The starting design is an antibody Fv with no reliably predicted way of sitting on its target, the CRISPR-associated endoribonuclease Cas2 from an unclassified Spirochaetota bacterium. All structures and binding effects here are model predictions, so experiments might show something different.

Target sequence: MNTWLILYDIRNNKRLRRIAKLMERYGVRVQKSVFEIMCSEKTLEKIRYKSKAILEEEDSLIIIRLCAKCWQKKIQHGVKTDGIGEYKQYIVL

Starting heavy and light chains: VH: EVKLVESGGGLVKPGGSLKLSCAASGFSLSKFDPSWVRQTPEKRLEWVATIFARNRDTYSLDSVKGRFTFFRDNARNTLYLQMSSLRSEDTAMYFCSRLNGGNTMDYWGQGTLVTVSS VL: DVLMTQTPLSLPVGLGDQASISCRSSQSLDDDDDENVLEWYLQKPGQSPKLLIYKVSNRLSGVPDRFSGSGSGTDFTLKISRVEAEDLGVYYCFQNHDPPPTFGGGTKLEIK

Computed backbone of the complex, before any changes:
């Protein structure tokens, strides 16, 4: 069980919506194109498979493994959007 | 016409190795994400791997990881599957297939038979 | 992994009869944007599988309109309104919604 940060820059609106919906199934949106996902490496492999089926050569997707202490020490400015707590309930171990 | 032809199947002992080929014609393999699918003697179909053109990456069954290596030769328009440490449960007809833009397998080869037996 | 269960395993029919094949998934395949939820393949004797239906209900070009797919959630159905001799073979459902992609166990359509 690990914490993953997923960041993306998708150059097409249809593909952007598809990537966002995929990430919403597994994690919590923390910025417009940034998701926090708590899952096993096997589950992350599934997410990568589905993502690669959507992405085109001009798109960018970055996955960063975070330690729990690193994530607890993050500094945030501003307010989060509503609905974030509901999405955490979709992360299944 | 779009066509996929598998070859390289045969009889091999457990622990052995075998290299399969899938020759494509009528389309450029460099622009598609092919897959390997196998059919057991019991007629069960099992997806084995997808080889992504855009990211040059492979997603495969856990049971074949470390034993099967997948690669493509775009100059020869051919997909390869190098199998090693073969087991009896790898006995199957091996198909290659083409994924269209919707990730559906719209074209399949005829298959090549791999038999792993003592 | 998503388990795909097909029923019946064997379906004897008379020519001209209606046939109905069921496919049940171990988890929901529903998604608002799921472009490749459920597919149906036919493998005729001595041939490789061929795609019939994609996205639950869309017929591939050249597939007769006597084939229809339906369903949602965990329950999917392929219907053949008037079975012809060329329809005989083994039908497989297939999901590519939750990797790894998986097939059903197959339904053999045969003449009684």
């Amino acid at each position: 069980m690990n914490t993953w940060l997923i960041l993306y820059d998708i150059r097409n609106n249809k593909r952007l919506r598809r990537i966002a919906k995929l990430m919403e199934r597994y994690g919590v949106r923390v910025q417009k194109s940034v998701f926090e996902i708590m899952c096993s490496e096997k589950t992350l492999e599934k997410i990568r498979y589905k993502s690669k089926a959507i992405l085109e050569e001009e798109d960018s997707l970055i996955i960063i493994r975070l330690c729990a202490k690193c994530w607890q020490k993050k500094i945030q400015h501003g307010v989060k959007t509503d609905g974030i707590g509901e999405y955490k309930q979709y992360i299944v171990l | 016409e779009v066509k996929l032809v598998e070859s390289g199947g045969g009889l091999v002992k457990p622990g052995g190795s075998l290299k399969l080929s899938c020759a494509a014609s009528g389309f450029s393999l460099s622009k598609f994400d092919p897959s390997w699918v196998r059919q057991t003697p019991e007629k069960r179909l099992e997806w084995v791997a997808t080889i992504f053109a855009r990211n040059r990456d492979t997603y495969s069954l856990d049971s074949v990881k470390g034993r099967f290596t997948f690669f493509r030769d775009n100059a020869r328009n051919t997909l390869y599957l190098q199998m090693s440490s073969l087991r009896s449960e790898d006995t199957a007809m091996y198909f290659c297939s083409r994924l269209n833009g919707g990730n559906t397998m719209d074209y399949w080869g005829q298959g090549t038979l791999v038999t792993v037996s003592s | 992994d998503v388990l795909m269960t097909q029923t019946p395993l064997s379906l004897p029919v008379g020519l001209g009869d209606q046939a109905s094949i069921s496919c049940r998934s171990s988890q929901s395949l529903d998604d608002d944007d799921d472009e490749n939820v459920l597919e149906w393949y036919l493998q005729k004797p001595g041939q490789s599988p061929k795609l019939l239906i994609y996205k639950v209900s869309n017929r591939l070009s050249g597939v007769p309109d006597r084939f229809s797919g339906s369903g949602s959630g965990t329950d999917f159905t392929l219907k053949i309104s008037r079975v012809e001799a060329e329809d005989l073979g083994v039908y497989y459902c297939f999901q590519n919604h939750d990797p790894p992609p998986t097939f059903g166990g197959g339904t053999k359509l045969e003449i009684k």

Numbering runs sequentially along each chain, and residues marked heavy or light belong to the antibody.

The first design has glycine in place of heavy Phe52 and glutamate in place of both light Pro99 and light Pro100, none with established contacts. I'd call this set a loser for predicted binding. It still finds no clear pose, so contacts can't explain the drop.

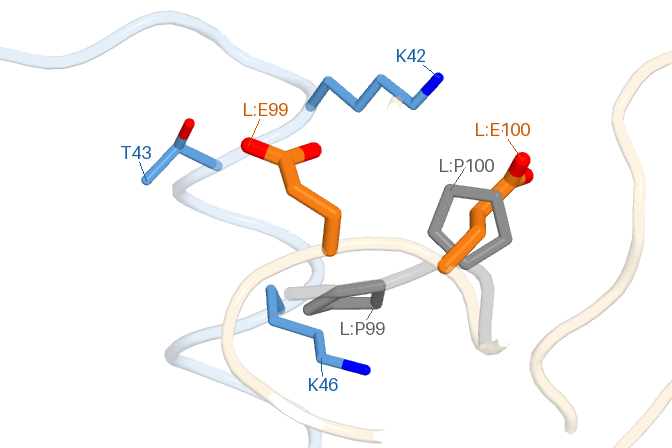
Glutamates at light 99 and 100 with target Lys42, Thr43 and Lys46, the old binder overlaid on the new pose; old side chains are gray, new ones orange and target residues blue. Each close-up shows one of several predicted models, with close polar atoms joined by dashes; the discussion ignores those that don't recur across predictions.

Again from the start, take glycine in place of light Asp33 and tyrosine in place of light His97, whose partners are also unknown. The pair likely favors complex formation and becomes the current lead. A definite pose appears, with Tyr97 hydrogen bonding to target Arg25 and, through a backbone interaction, Lys50, while Gly33 grazes target Lys21. Tyrosine may supply an anchor, though the glycine could help by freeing its loop.

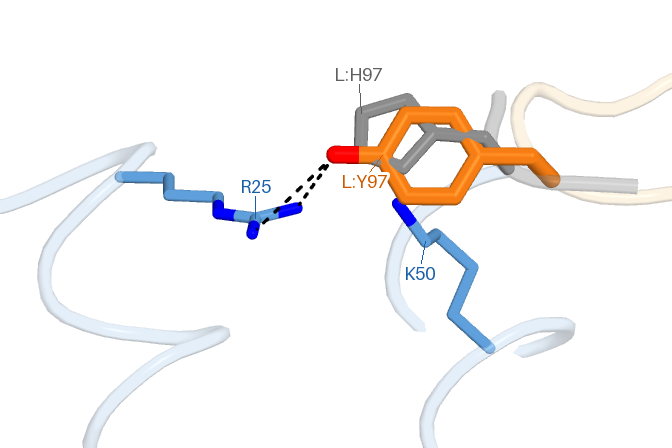
Tyrosine in place of light His97, with target Arg25 and Lys50.

Next come histidine in place of heavy Phe52, which rests against target Tyr49 and Lys52, alanine in place of light Gly33, and proline in place of light Tyr97, the partner of target Arg25. Under these substitutions, predicted affinity goes down. The pose becomes uncertain, plausibly because proline cannot replace tyrosine's hydrogen bonding.

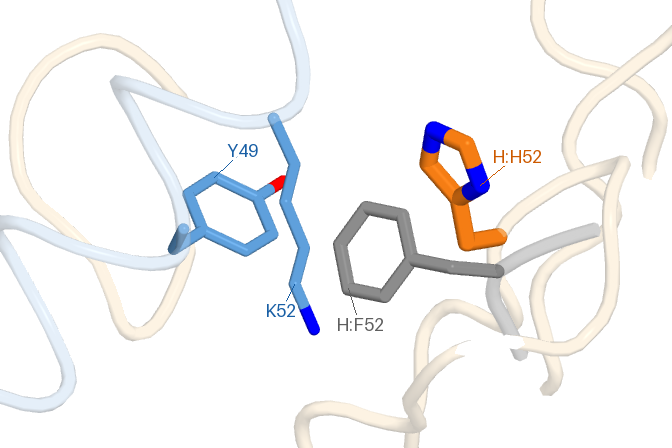
Histidine in place of heavy Phe52, with target Tyr49 and Lys52.

Light Asp31 forms a salt bridge with target Lys21, and light Pro99 nestles against target Lys46, Tyr49 and Lys50. Here asparagine in place of Asp31, with isoleucine in place of Pro99, lowers modelled binding. No dependable pose remains. Losing an acid beside a lysine is one possible cause.

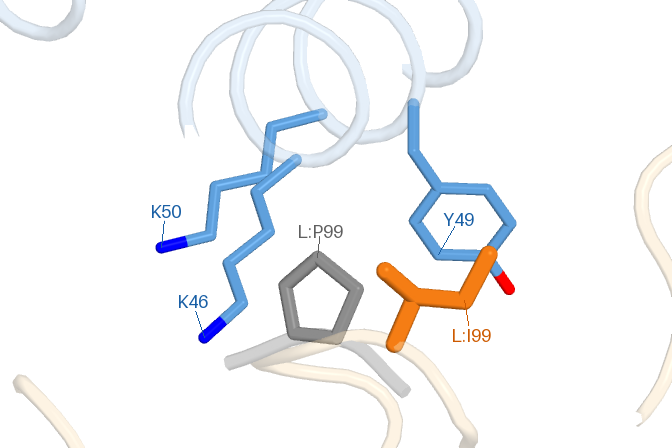
Isoleucine in place of light Pro99, with target Lys46, Tyr49 and Lys50.

Another design has glutamine in place of heavy Phe52, tyrosine in place of light Asp31 and tryptophan in place of light Asp34. The old residues meet target Tyr49 and Lys52, Lys21, and (faintly) Lys14, respectively. This variant is expected to lose affinity. Its placement is unresolved, and I suspect the basic surface misses the acids.

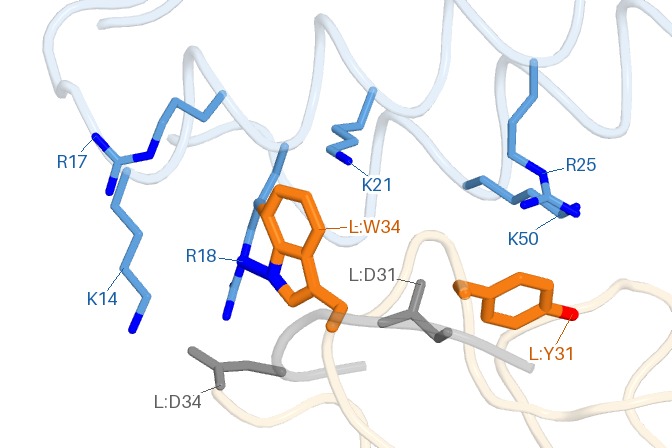
Tyrosine at light 31 and tryptophan at light 34, with target Lys14, Arg17, Arg18, Lys21, Arg25 and Lys50.

Now consider isoleucine in place of heavy Tyr59, which lies against target Glu45 and Tyr49, glutamate in place of light Asp32, which pairs with target Lys21, and aspartate in place of light Pro99, beside target Tyr49. I'd call the combination a big loser for predicted binding. The model cannot settle it, perhaps because the packing around target Tyr49 is stripped from both sides.

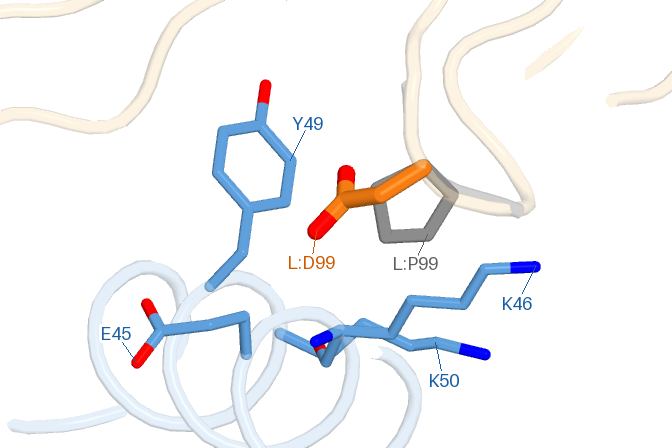
Aspartate at light 99, overlaid on the earlier pose, with target Glu45, Lys46, Tyr49 and Lys50.

Compare phenylalanine in place of heavy Tyr59, lysine in place of light Asp98 and tyrosine in place of light Pro99. Asp98 bridges to target Lys46, while the other two flank target Tyr49. This likely leaves complex formation about unaffected, so the current lead stays. Phe59 packs against target Glu45, Arg48, Tyr49 and Lys52, and Tyr99 against Glu45, Lys46 and Tyr49. Lys98 finds no lasting partner, and heavy Asp62 sits unfavorably near target Glu45. The aromatic packing may offset those costs, and the hydroxyl at heavy 59 looks dispensable.

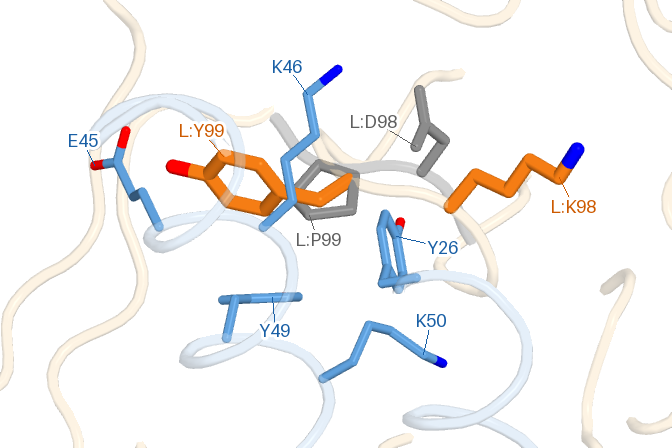
Lysine at light 98 and tyrosine at light 99, with target Tyr26, Glu45, Lys46, Tyr49 and Lys50.

On the light chain, try threonine in place of Asp32, valine in place of Glu35 and leucine in place of Asp98. These acids pair with target Lys21, Arg18 and Lys46, respectively. Under this set, computed affinity goes down sharply. The pose dissolves, probably because so much complementary charge disappears at once.

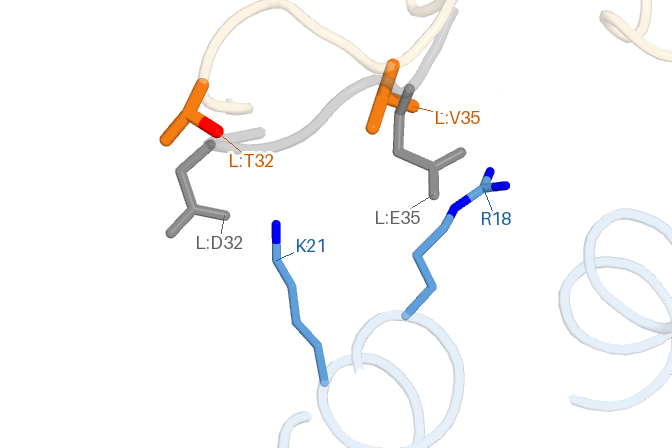
Threonine at light 32 and valine at light 35, overlaid on the earlier pose, with target Arg18 and Lys21.

Heavy Phe52 and heavy Asp57 both lean on target Lys52, and Asp57 forms salt bridges with it and Arg48. Here leucine in place of Phe52, proline in place of Asp57 and glutamate in place of light Asp32, the partner of target Lys21, greatly lower predicted binding. No clear placement survives. Glutamate keeps its charge, so I lean toward blaming the heavy loop.

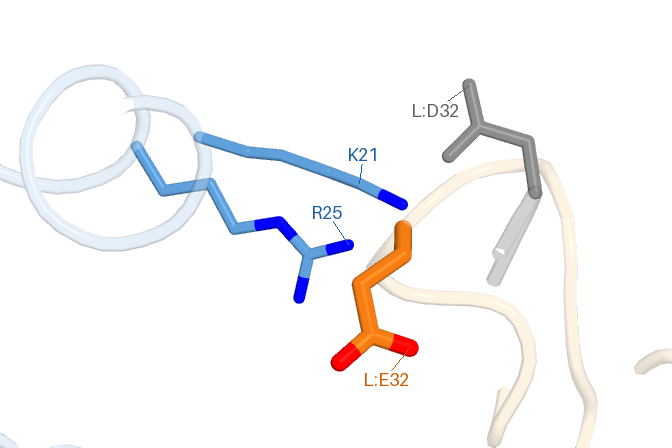
Glutamate at light 32, overlaid on the earlier pose, with target Lys21 and Arg25.

A further design has histidine in place of heavy Asp57, leucine in place of light Asn96 and glycine in place of light Asp98. Asn96 hydrogen bonds to target Tyr49, and the acids pair with target Arg48, Lys52 and Lys46. The variant is predicted to lose a great deal of affinity. It has no trustworthy pose, which fits the removal of polar anchors from both chains.

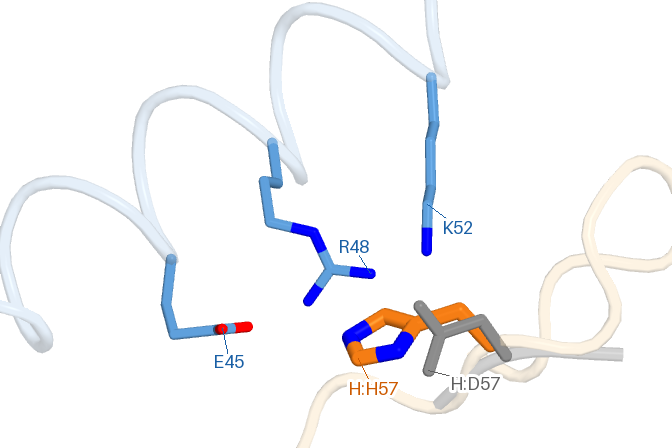
Histidine at heavy 57, overlaid on the earlier pose, with target Glu45, Arg48 and Lys52.

Then there is phenylalanine in place of light Asp32, isoleucine in place of light Pro99 and asparagine in place of light Pro101. Asp32 pairs with target Lys21, and both prolines touch target Tyr49. I'd call this a winner for predicted binding, and it becomes the current lead. The pose shifts, with Phe32 lying against target Lys21, Leu22 and Lys50. Ile99 packs against target Glu45, Lys46 and Tyr49, keeping the backbone hydrogen bond to Lys46, and Asn101 hydrogen bonds to Tyr49.

A ring can rest on the greasy stems of lysines, which may repay the lost salt bridge. Isoleucine at light 99 also appeared in a losing design, so its company seems to matter.

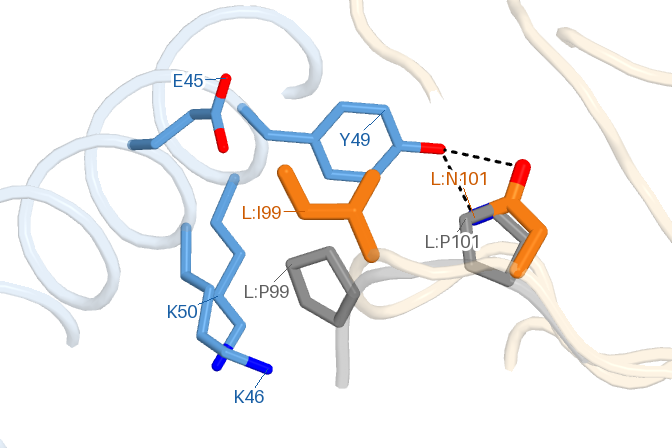
Isoleucine at light 99 and asparagine at light 101, with target Glu45, Lys46, Tyr49 and Lys50.

On that background, take asparagine in place of light Glu35, now without a steady partner, proline in place of light Tyr97, which rests on target Lys50, and lysine in place of light Asp98, which bridges to target Lys46 and Lys50. These likely disfavor complex formation strongly. The pose is no longer reliable. Lysine at 98 was tolerated earlier, so the proline or the shifted setting may make the difference.

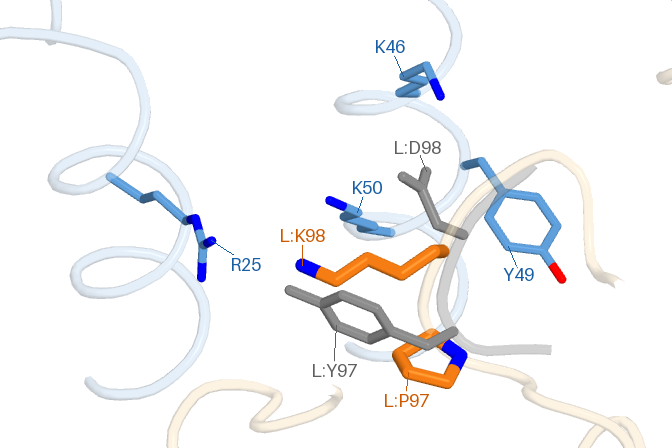
Proline at light 97 and lysine at light 98, overlaid on the earlier pose, with target Arg25, Lys46, Tyr49 and Lys50.

Heavy Tyr59 now covers target Glu45, Tyr49 and Lys52, and light Asp31 pairs with target Arg25. Under arginine in place of Tyr59 and tyrosine in place of Asp31, predicted affinity falls steeply. The model finds no firm arrangement, possibly because both substitutions make the antibody more positive against a basic surface.

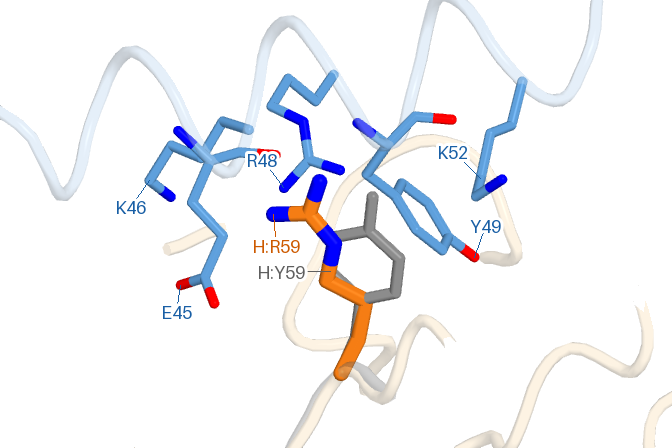
Arginine at heavy 59, overlaid on the earlier pose, with target Glu45, Lys46, Arg48, Tyr49 and Lys52.

Another combination is tryptophan in place of heavy Tyr59, leucine in place of light Phe32 and glutamine in place of light Asp98. The old residues engage the target around Tyr49, Leu22 and Lys46, respectively. Here modelled binding drops a long way. With the pose undetermined, excess bulk at 59, a missing ring at 32 and lost charge at 98 all remain suspects.

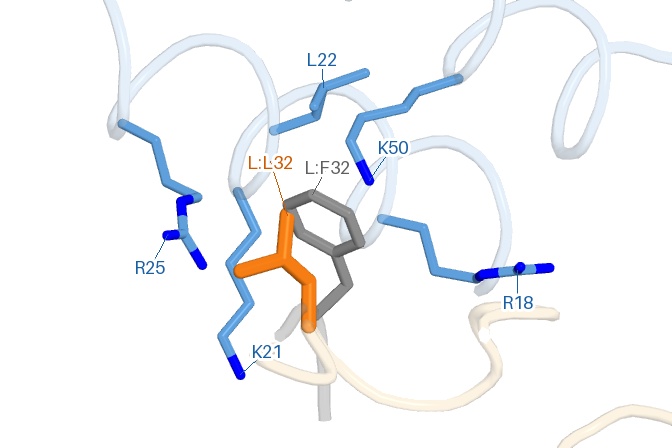
Leucine in place of light Phe32, with target Arg18, Lys21, Leu22, Arg25 and Lys50.

Heavy Asn103 has no stable contact, light Asp34 bridges to target Lys14 and Arg18, and light Asn96 makes a backbone hydrogen bond with target Tyr49. The design with tyrosine in place of Asn103, glycine in place of Asp34 and threonine in place of Asn96 is expected to gain affinity, and it becomes the current lead. Tyr103 packs against target Tyr49 and Ala53 and hydrogen bonds to the Ala53 backbone. Thr96 keeps the backbone bond, while Gly34 only brushes target Arg18, which light Phe32 now reaches. Heavy Phe52 loses touch with target Tyr49. My guess is that the new aromatic contact outweighs the losses.

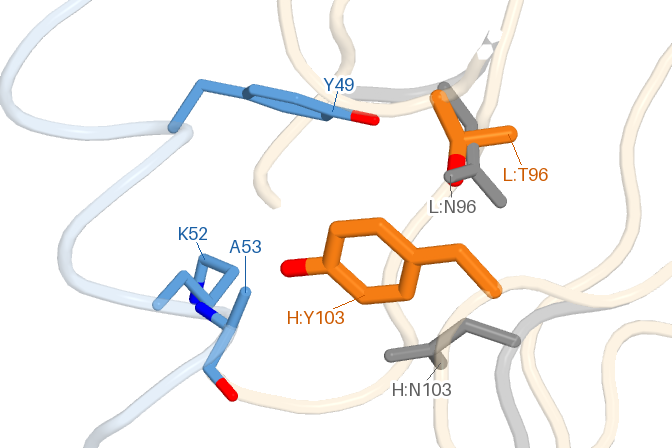
Tyrosine at heavy 103 and threonine at light 96, with target Tyr49, Lys52 and Ala53.

Now take aspartate in place of heavy Asn55, leucine in place of light Asp30 and valine in place of light Ile99. Asn55 skims target Lys52, Asp30 skims target Arg25, and Ile99 packs against target Glu45, Lys46 and Tyr49. I'd call this a winner for computed binding, making it the current lead. Asp55 forms a salt bridge with target Lys52, Val99 still holds target Lys46 and Tyr49, and Leu30 has no steady partner. Light Asp1 picks up target Lys46 as light Asp31 releases Arg18. Better-placed negative charge is a plausible reason.

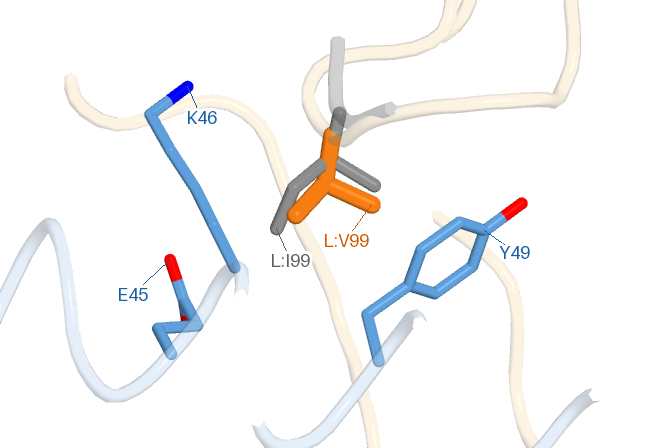
Valine in place of light Ile99, with target Glu45, Lys46 and Tyr49.

Consider lysine in place of heavy Tyr59, leucine in place of light Phe32 and glutamine in place of light Asn101. Tyr59 covers target Glu45, Tyr49 and Lys52, Phe32 spans target Arg18, Lys21, Leu22 and Arg25, and Asn101 hydrogen bonds to target Tyr49. The set likely disfavors complex formation by a wide margin. Gln101 keeps the hydrogen bond, but Leu32 no longer reaches target Arg18. Lys59 trades its packing for a salt bridge with target Glu45 and lands near the like-charged Arg48. Losing the rings probably costs more than the new pairing returns.

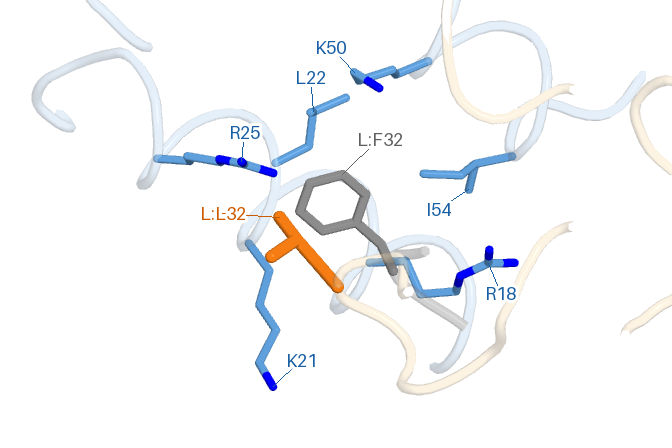
Leucine in place of light Phe32, with target Arg18, Lys21, Leu22, Arg25, Lys50 and Ile54.

The best design overall is therefore the one that introduced heavy Asp55, light Leu30 and light Val99. It also carries heavy Tyr103 and light Phe32, Gly33, Gly34, Thr96, Tyr97 and Asn101. It has a confident modelled interface and is predicted to bind far better than the start.

Its sequences: VH: EVKLVESGGGLVKPGGSLKLSCAASGFSLSKFDPSWVRQTPEKRLEWVATIFARDRDTYSLDSVKGRFTFFRDNARNTLYLQMSSLRSEDTAMYFCSRLNGGYTMDYWGQGTLVTVSS VL: DVLMTQTPLSLPVGLGDQASISCRSSQSLLDFGGENVLEWYLQKPGQSPKLLIYKVSNRLSGVPDRFSGSGSGTDFTLKISRVEAEDLGVYYCFQTYDVPNTFGGGTKLEIK

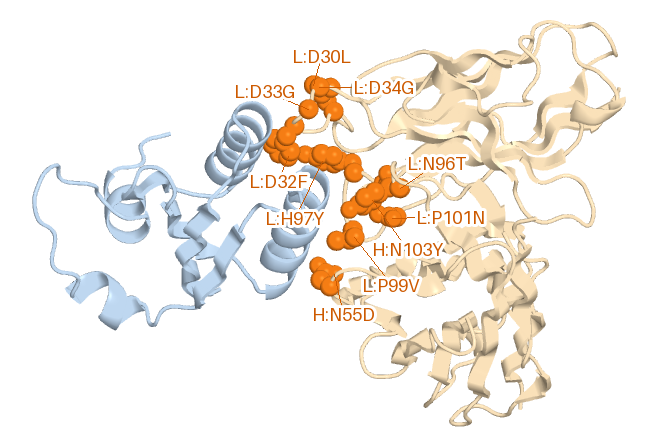
The final complex, with the target pale blue, the antibody pale orange and side chains that differ from the start as orange spheres.

For this helical, largely basic site, the predictions favor aromatic packing surrounded by well-placed acids. Target Tyr49 is the hub, met by rings at heavy 59 and 103, a compact hydrophobic residue at light 99, and hydrogen bonds from light 96 and 101. Phenylalanine suits light 32, over target Arg18, Lys21, Leu22 and Arg25, and heavy 52, against target Lys52. Tyrosine suits light 97, between target Arg25 and Lys50.

Aspartates at heavy 55 and 57 answer target Lys52 and Arg48, and one at light 98 answers target Lys46 and Lys50. At the edges, heavy Arg54 and Lys65 pair with target Glu57 and Glu45, while heavy Asp62 and light Asp1 pair with target Lys42 and Lys46.

The predictions argue against replacing heavy Phe52, heavy Asp57 or light Asp31, and against leucine at light 32, proline at light 97, or anything tried at heavy 59 other than tyrosine or phenylalanine. Every substitution came in a group, so these preferences are inferences about individual positions.